# Reshaping a minibinder against a Favolaschia claudopus protein

The starting design was a helical minibinder of 63 residues, lying with its second and third helices against the target, the Bacteriophage T5 Orf172 DNA-binding domain-containing protein from Favolaschia claudopus. All structures and binding effects described here were computed, not measured in a laboratory.

Target sequence: MSPQCAARLLARVARQLPRHQSTRYSTTYTLGRVYNALAARPSRSDRPGLVYWLRMQHRSGLVEWKAGRTDNMQRRLRQWRRQCPGCRITVVDKVRTRYAKKLERCLHLCLKTSDAWKVPSACEACRVLHREKFEVGRFGGITKALNVTRLLRDIVDM

Starting binder sequence: MNEYKEKLSKLAKKKKNPIAKELLEDFEEILKFISDSGDDDDDSEEFLRRLYKAFKKVFKKLQ

Predicted starting complex, target first:
Amino acid sequence: MSPQCAARLLARVARQLPRHQSTRYSTTYTLGRVYNALAARPSRSDRPGLVYWLRMQHRSGLVEWKAGRTDNMQRRLRQWRRQCPGCRITVVDKVRTRYAKKLERCLHLCLKTSDAWKVPSACEACRVLHREKFEVGRFGGITKALNVTRLLRDIVDM
Amino acid sequence: MNEYKEKLSKLAKKKKNPIAKELLEDFEEILKFISDSGDDDDDSEEFLRRLYKAFKKVFKKLQ
Repeated sequence: MSPQCAARLLARVARQLPRHQSTRYSTTYTLGRVYNALAARPSRSDRPGLVYWLRMQHRSGLVEWKAGRTDNMQRRLRQWRRQCPGCRITVVDKVRTRYAKKLERCLHLCLKTSDAWKVPSACEACRVLHREKFEVGRFGGITKALNVTRLLRDIVDM
Repeated sequence: MNEYKEKLSKLAKKKKNPIAKELLEDFEEILKFISDSGDDDDDSEEFLRRLYKAFKKVFKKLQ
């Protein structure tokens, strides 16, 4: 994708992202990473696959949201349920893409740009330090996150 | 007002192509996003300069 095309597509993405003042992360720096990720060619190892969203409800009532990629949703869900057996795990959405690695990266960077990336913390269910957890409320809610995921899929699969 | 916005606005006024207005609005959207963040460091200025160059190239290709 040309830098010129990526710049216009960045404007489309930015229109969908919530506004906020920078806190721990420079918002402009992370937006620059979104721009670079949109412009970059997919990795040679990138493959068609799924980018998914999980709702993880813990026994305490805590709800956590995870976004990741897989080539097999059933296998990945089984892995998650084995990892965190005390947690109710629901697949909220799965989005097919030609470039699963690129879509996941662009999505994670957009979430970071919006300060929606949680600091890694020990899982209540399994005590393992989980990364890639997200505060969807900071992103405008789960419906907004799903809409942005599909916008990014349309851009990535162009 | 940002220096790059003024330069692009002048370029847009020279074009009779209706896409020129859309391009300027696209640049202004990103500029507003950065402005709302409160960022004002050298990395922010460098990113704005890169964006300006990308948009300038698109404007130069318009008839």

Helix 2 presented an acidic stripe, Glu22, Asp26 and Glu29, to the target's Arg8, Arg15 and Arg19. Alongside it, binder Ile30 rested on target Leu10 and Ala11, and binder Phe33 filled a patch around target Ala14, Leu17 and Leu31. Binder Ser37 paired backbones with Ser22 in a target loop, while binder Asp39 hydrogen-bonded to target Ser22, Ser26, Thr27 and Thr28. Helix 3 ran back across the target, setting Phe47 against Thr28, Leu31, Gly32 and Tyr35 and ending near Gln4.

## Design 1: E29A

Predicted binding with E29A worsened. Binder Glu29 had lain against target Arg15 and formed a salt bridge with Arg19. Alanine still touched Arg15 but had no charge to offer Arg19, and a new backbone hydrogen bond between binder Glu25 and target Arg15 apparently did not compensate. The starting design remained the running best.

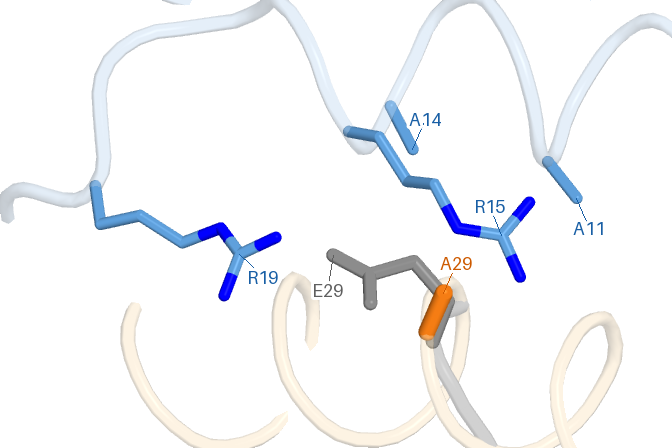
E29A beside target Arg15 and Arg19, with the old side chain in gray, the new one in orange and target residues in blue. The close-ups each come from a single predicted structure, whose polar contacts are dashed; the discussion ignores those that don't recur across predictions.

## Design 2: I30L

In the prediction, I30L seemed to help binding. Both side chains sat on target Leu10 and Ala11, and further along helix 2, binder Ser37 gained a hydrogen bond to target Thr28. Leucine branches farther from the backbone and generally suits a helix better, so it may have let this one settle more comfortably. This design became the running best.

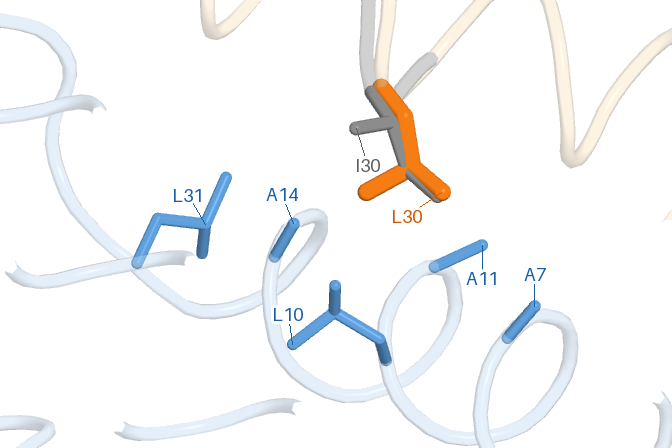
I30L among target Ala7, Leu10, Ala11, Ala14 and Leu31.

## Design 3: D43E

Once the binder acquired D43E, the complex was predicted to be more stable. Neither acid, early in helix 3, made a lasting contact with the target, so the contacts do not explain the gain. Glutamate's greater liking for helices is one possibility. The change was carried forward with I30L.

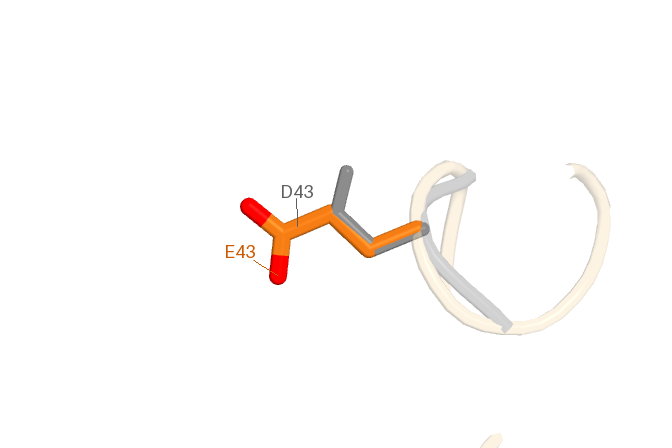
D43E, with no target residue near enough to be drawn.

## Design 4: E25D

Computed binding with E25D held about level. Binder Glu25, on helix 2, only grazed target Arg15, and aspartate did the same. With the charge preserved and so little contact at stake, length seemed to matter little. The change was not kept.

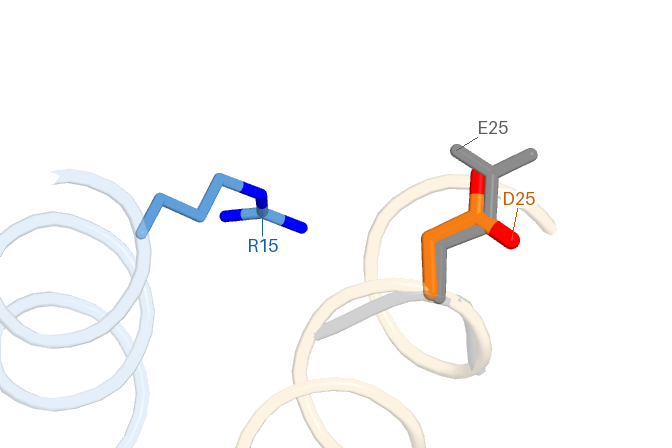
E25D next to target Arg15.

## Design 5: E29D, R50L and F55E

Together, E29D, R50L and F55E appeared to hurt modelled binding badly. The shorter binder Asp29 paired with target Arg15 but no longer with Arg19. On helix 3, Leu50 lost the arginine's hold on target Tyr35 and Asn36, and Glu55 merely brushed target Ala7, where phenylalanine had covered Ala7 and Arg8. Binder Ser37 also lost its hydrogen bonds, although Phe47 and Leu51 gained packing. Any of the three changes could have contributed, and all were dropped.

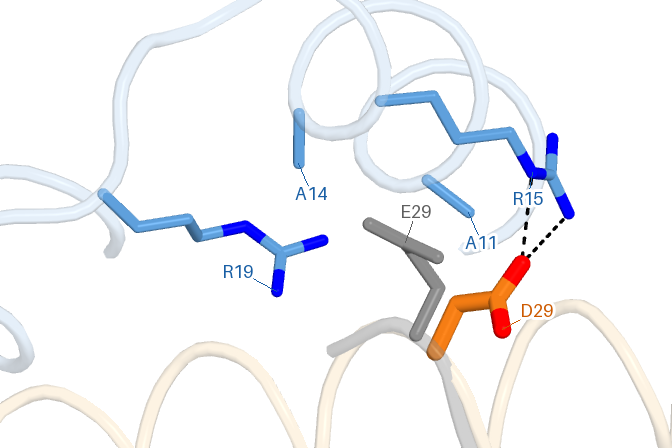
E29D with target Ala11, Ala14, Arg15 and Arg19.

## Design 6: I34L

With I34L in the binder, the complex was expected to be much less stable. Leucine touched target Thr28 just as isoleucine had, but binder Ser37 and Asp39 let go of target Ser22, and Asp39 also released the backbone of target Thr27. Binder Lys32 came close to the like-charged target Arg19. Isoleucine's shape may have helped position the end of helix 2 against the target loop, and it stayed.

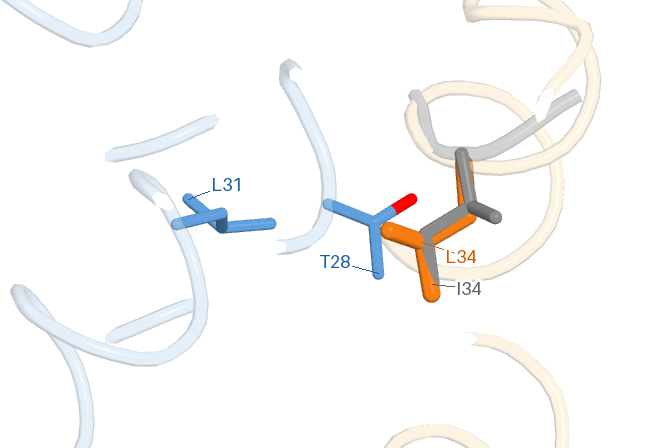
I34L against target Thr28 and Leu31.

## Design 7: D36N

Predicted binding with D36N fell sharply. In the running best, Asp36, late in helix 2, formed a salt bridge with target Arg19. Asparagine, similar in size but neutral, hardly engaged that arginine, and the hydrogen bonds from binder Ser37 and Asp39 to target Ser22 disappeared too. The charge probably helped secure this whole stretch, and Asp36 was retained.

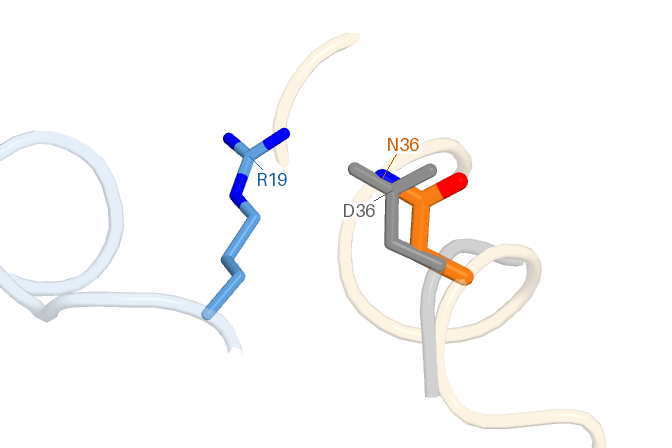
D36N beside target Arg19.

## Design 8: I19Q

As modelled, I19Q seemed to hurt binding. Binder Ile19, early in helix 2, had only skimmed target Arg8, and glutamine found no steady partner. Far away, binder Ser37 and Asp39 lost hydrogen bonds around target Ser22. The local contacts explain little, though removing a hydrophobic side chain may have disturbed the binder's own packing. The running best stood.

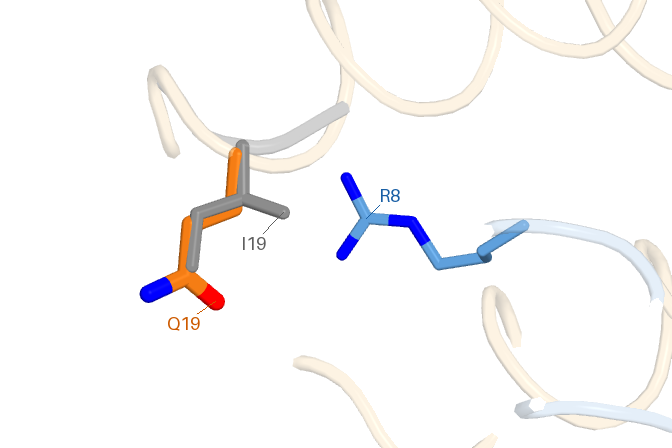
I19Q near target Arg8.

## Design 9: L30I, I34L and S37V

Given L30I, I34L and S37V, the computed complex was far less stable. Binder positions 30 and 34 kept their partners. Val37 still lay on target Thr27 but lacked serine's hydrogen bond to Thr28 and the backbone pairing with Ser22, while binder Glu43 picked up target Tyr29. Since this design undid a helpful change and repeated a damaging one, it said little about valine itself. It was set aside.

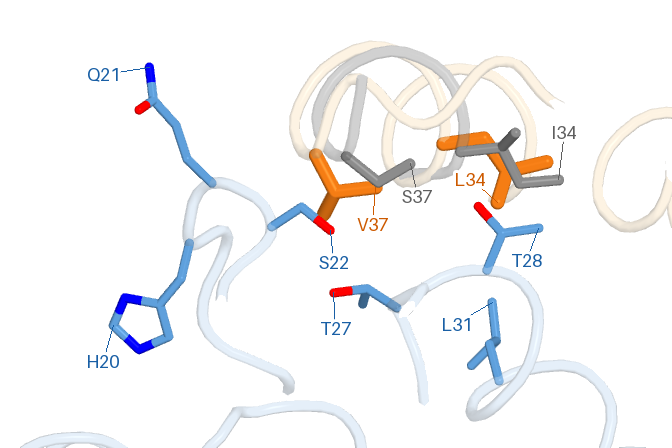
S37V and I34L with target His20, Gln21, Ser22, Thr27, Thr28 and Leu31.

## Design 10: L30M, F47M and V58K

Binding with L30M, F47M and V58K was predicted to worsen greatly. Binder Met30 kept leucine's partners and also reached target Ala14 and Leu31. On helix 3, Met47 met the same residues as phenylalanine, and Lys58 stayed on target Gln4. Yet binder Ser37 and Asp39 lost their hydrogen bonds to target Ser22. More flexible side chains may have seated the helices less precisely, but no single change could be blamed, and none was kept.

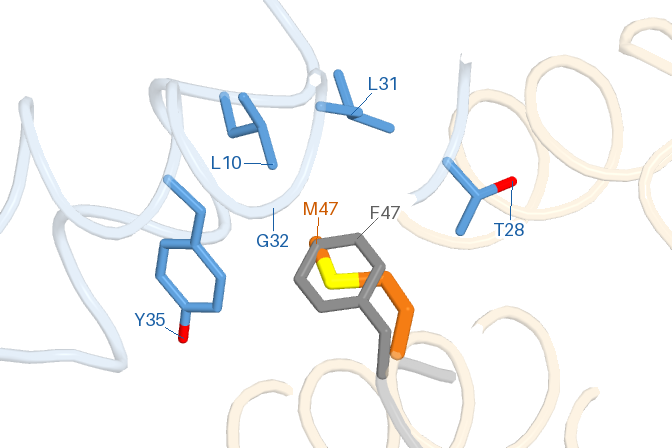
F47M among target Leu10, Thr28, Leu31, Gly32 and Tyr35.

## Design 11: E29S

The calculation suggested that E29S hurt binding severely. Serine hydrogen-bonded to target Arg15, but the salt bridge to Arg19 was gone, and binder Lys32 now lay near that arginine. Binder Ile34 came off target Thr28, and the links to target Ser22 broke. Alanine, aspartate and serine had all failed to pair with Arg19, which suggests that binder position 29 needed both glutamate's charge and its reach. Glu29 stayed.

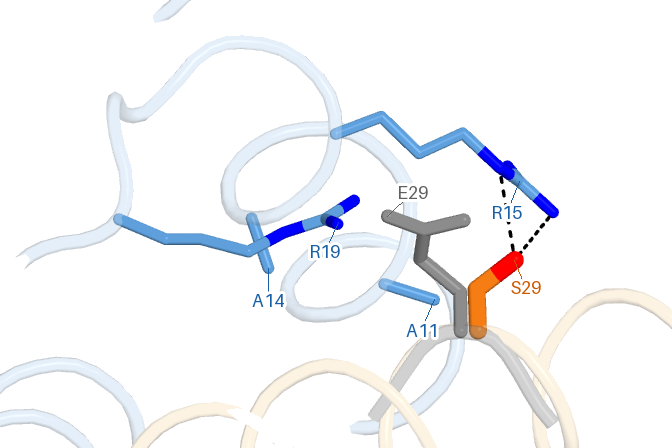
E29S facing target Ala11, Ala14, Arg15 and Arg19.

## Design 12: E25D, D26I and F47Q

When the binder took on E25D, D26I and F47Q, the complex was predicted to be much less stable. The binder could not be placed reliably, so its new contacts are unknown. Isoleucine removed the charge with which binder Asp26 had bridged target Arg8 and Arg15, and glutamine put a polar group where Phe47 had covered a largely hydrophobic patch. E25D alone had been neutral, making the other two the likelier causes. The running best was unchanged.

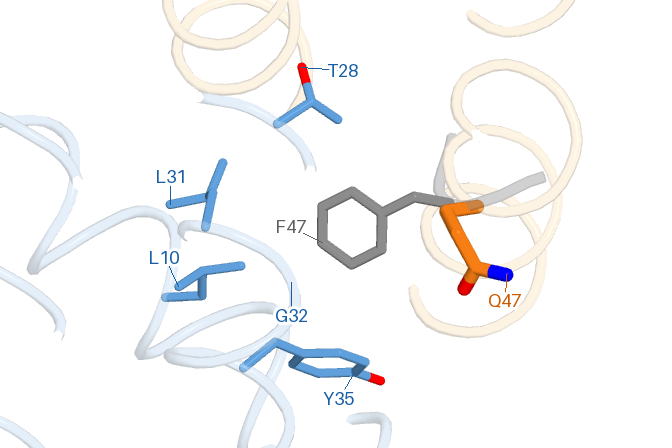
F47Q laid onto the earlier design's pose, with target Leu10, Thr28, Leu31, Gly32 and Tyr35.

## Design 13: S44P

Modelled binding with S44P dropped steeply. Proline touched target Thr28 as serine had, but binder Ser37 lost its hydrogen bonds to target Ser22 and Thr28, and binder Asp39 released Ser22. Proline restricts the backbone and lacks an amide hydrogen, so it may have distorted the start of helix 3 and the loop before it. The change was discarded.

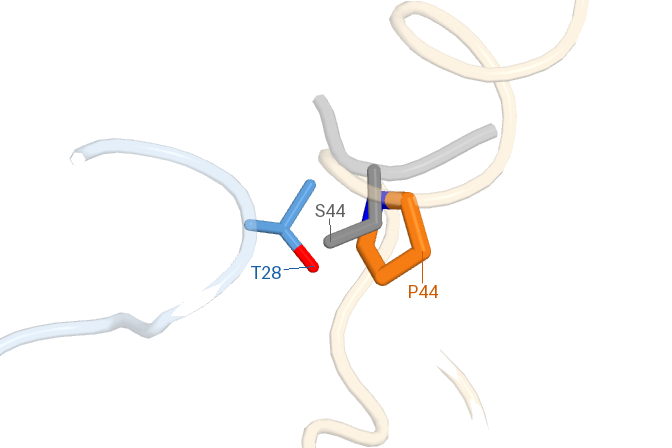
S44P against target Thr28.

## Design 14: K13E, S44A and A54H

Taken together, K13E, S44A and A54H looked roughly neutral for predicted binding. Binder position 13, on helix 1, had no lasting target contact either way, and Ala44 stayed on target Thr28. On helix 3, His54 reached where alanine had scarcely made contact, resting on target Pro3 and Gln4 and hydrogen-bonding to Tyr35. Binder Arg50, however, lost target Tyr35 and Asn36, so gains and losses may have cancelled. These changes were not adopted.

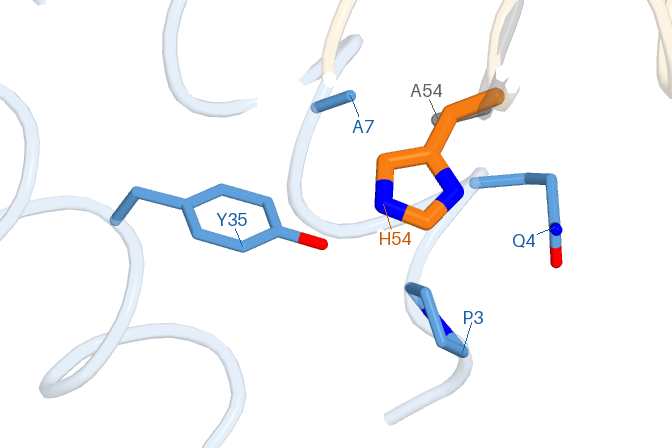
A54H with target Pro3, Gln4, Ala7 and Tyr35.

## Design 15: E25A, F33Y and F55Y

A binder carrying E25A, F33Y and F55Y was expected to form a far less stable complex. Its Ala25 remained marginal, Tyr33 kept most of phenylalanine's partners but lost target Ala14, and Tyr55 added a hydrogen bond to the backbone of target Ala7. Meanwhile, binder Glu22 and Asp26 lost their salt bridges to target Arg8, and the backbone pairing with target Ser22 broke. Accommodating the hydroxyls may have shifted the binder, though the changes were not tested separately. None was carried forward.

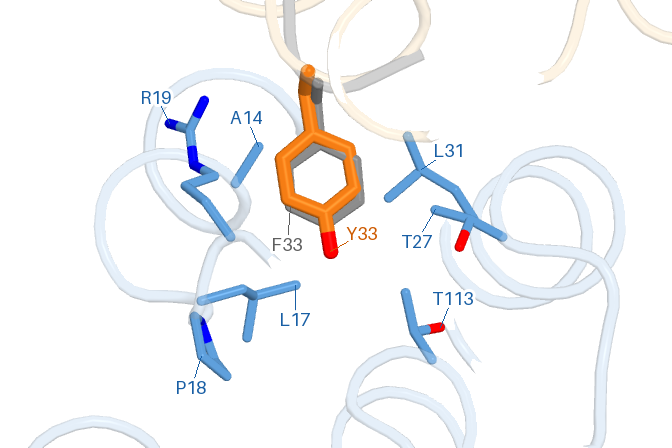
F33Y among target Ala14, Leu17, Arg19, Thr27, Leu31 and Thr113.

## Design 16: S37V, L51M and A54H

Predicted binding with S37V, L51M and A54H improved. Binder Val37 lay against target Arg19, His20 and Thr27 and, unlike in design 9, kept the backbone pairing with Ser22. Binder Met51 settled on target Ala7 and Tyr35, where leucine had made only glancing contacts. Binder His54 covered target Pro3, Gln4 and Ala7 and hydrogen-bonded to Tyr35, this time with binder Arg50 still engaged.

Elsewhere, binder Glu29 added a salt bridge to target Arg15, and binder Asp36 a backbone hydrogen bond to target Gln21. These gains apparently outweighed some lost packing at binder Phe33 and Phe47 and the approach of Lys32 to target Arg19. No change could be credited alone, and all three entered the running best.

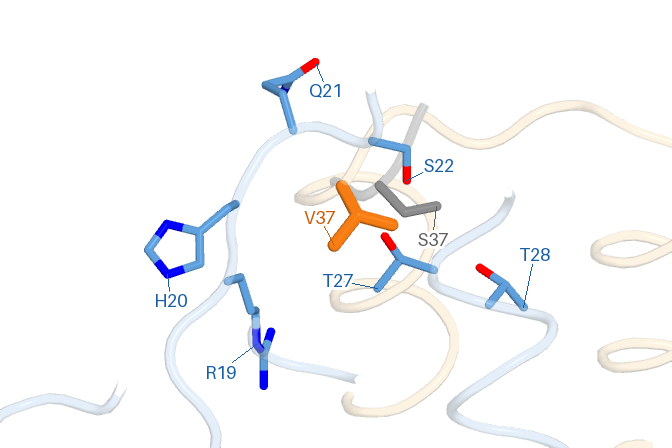
S37V beside target Arg19, His20, Gln21, Ser22, Thr27 and Thr28.

## Design 17: D26K, M51Y and F55L

In the calculation, D26K, M51Y and F55L seemed to hurt binding badly. No trustworthy arrangement of the complex emerged, leaving only the old contacts to reason from. Lysine put a positive charge where binder Asp26 had paired with target Arg8 and Arg15, making repulsion a plausible cause. The bulkier Tyr51 and smaller Leu55 could also have spoiled the fit of helix 3 around target Ala7. The running best stood.

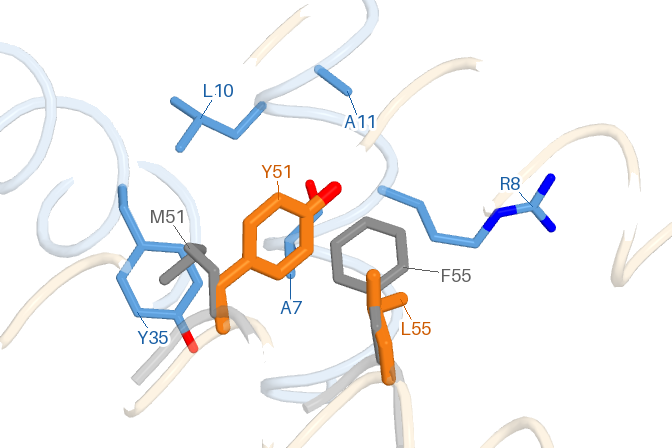
M51Y and F55L laid onto the earlier design's pose, with target Ala7, Arg8, Leu10, Ala11 and Tyr35.

## The final design

Design 16 was the best overall, carrying I30L, S37V, D43E, L51M and A54H. Its interface was modelled with confidence, and its predicted binding was far better than that of the starting design.

Final binder sequence: MNEYKEKLSKLAKKKKNPIAKELLEDFEELLKFISDVGDDDDESEEFLRRMYKHFKKVFKKLQ

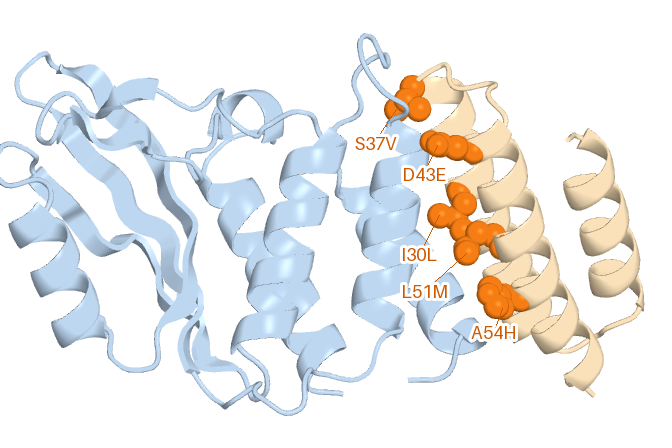
The final complex, with the target in pale blue, the binder in pale orange and side chains that differ from the start as orange spheres.

## What this target wants from a binder

The predictions favored acids along helix 2, with Glu22, Asp26, Glu29 and Asp36 facing target Arg8, Arg15 and Arg19. Single changes made the clearest case for a long acid at binder position 29 and a negative charge at 36. Designs that removed or reversed the charge at 26 also fared poorly, though each carried other changes.

Beside the acids, the predictions favored hydrophobic side chains of particular shapes: leucine at binder position 30 but isoleucine at 34. Binder Phe33, Phe47 and Phe55 were only ever replaced in combinations, all unfavorable, so keeping them is the cautious choice. Val37, Met51 and His54 helped as a set, and glutamate was preferred to aspartate at 43.

The most fragile feature appeared to be the hydrogen bonding from binder positions 37 and 39 to target Ser22, which frayed in many weaker designs, even after distant changes. The predictions favored preserving it, and avoiding proline at binder position 44, glutamine in place of Ile19, and the loss of acidic partners for the target's arginines.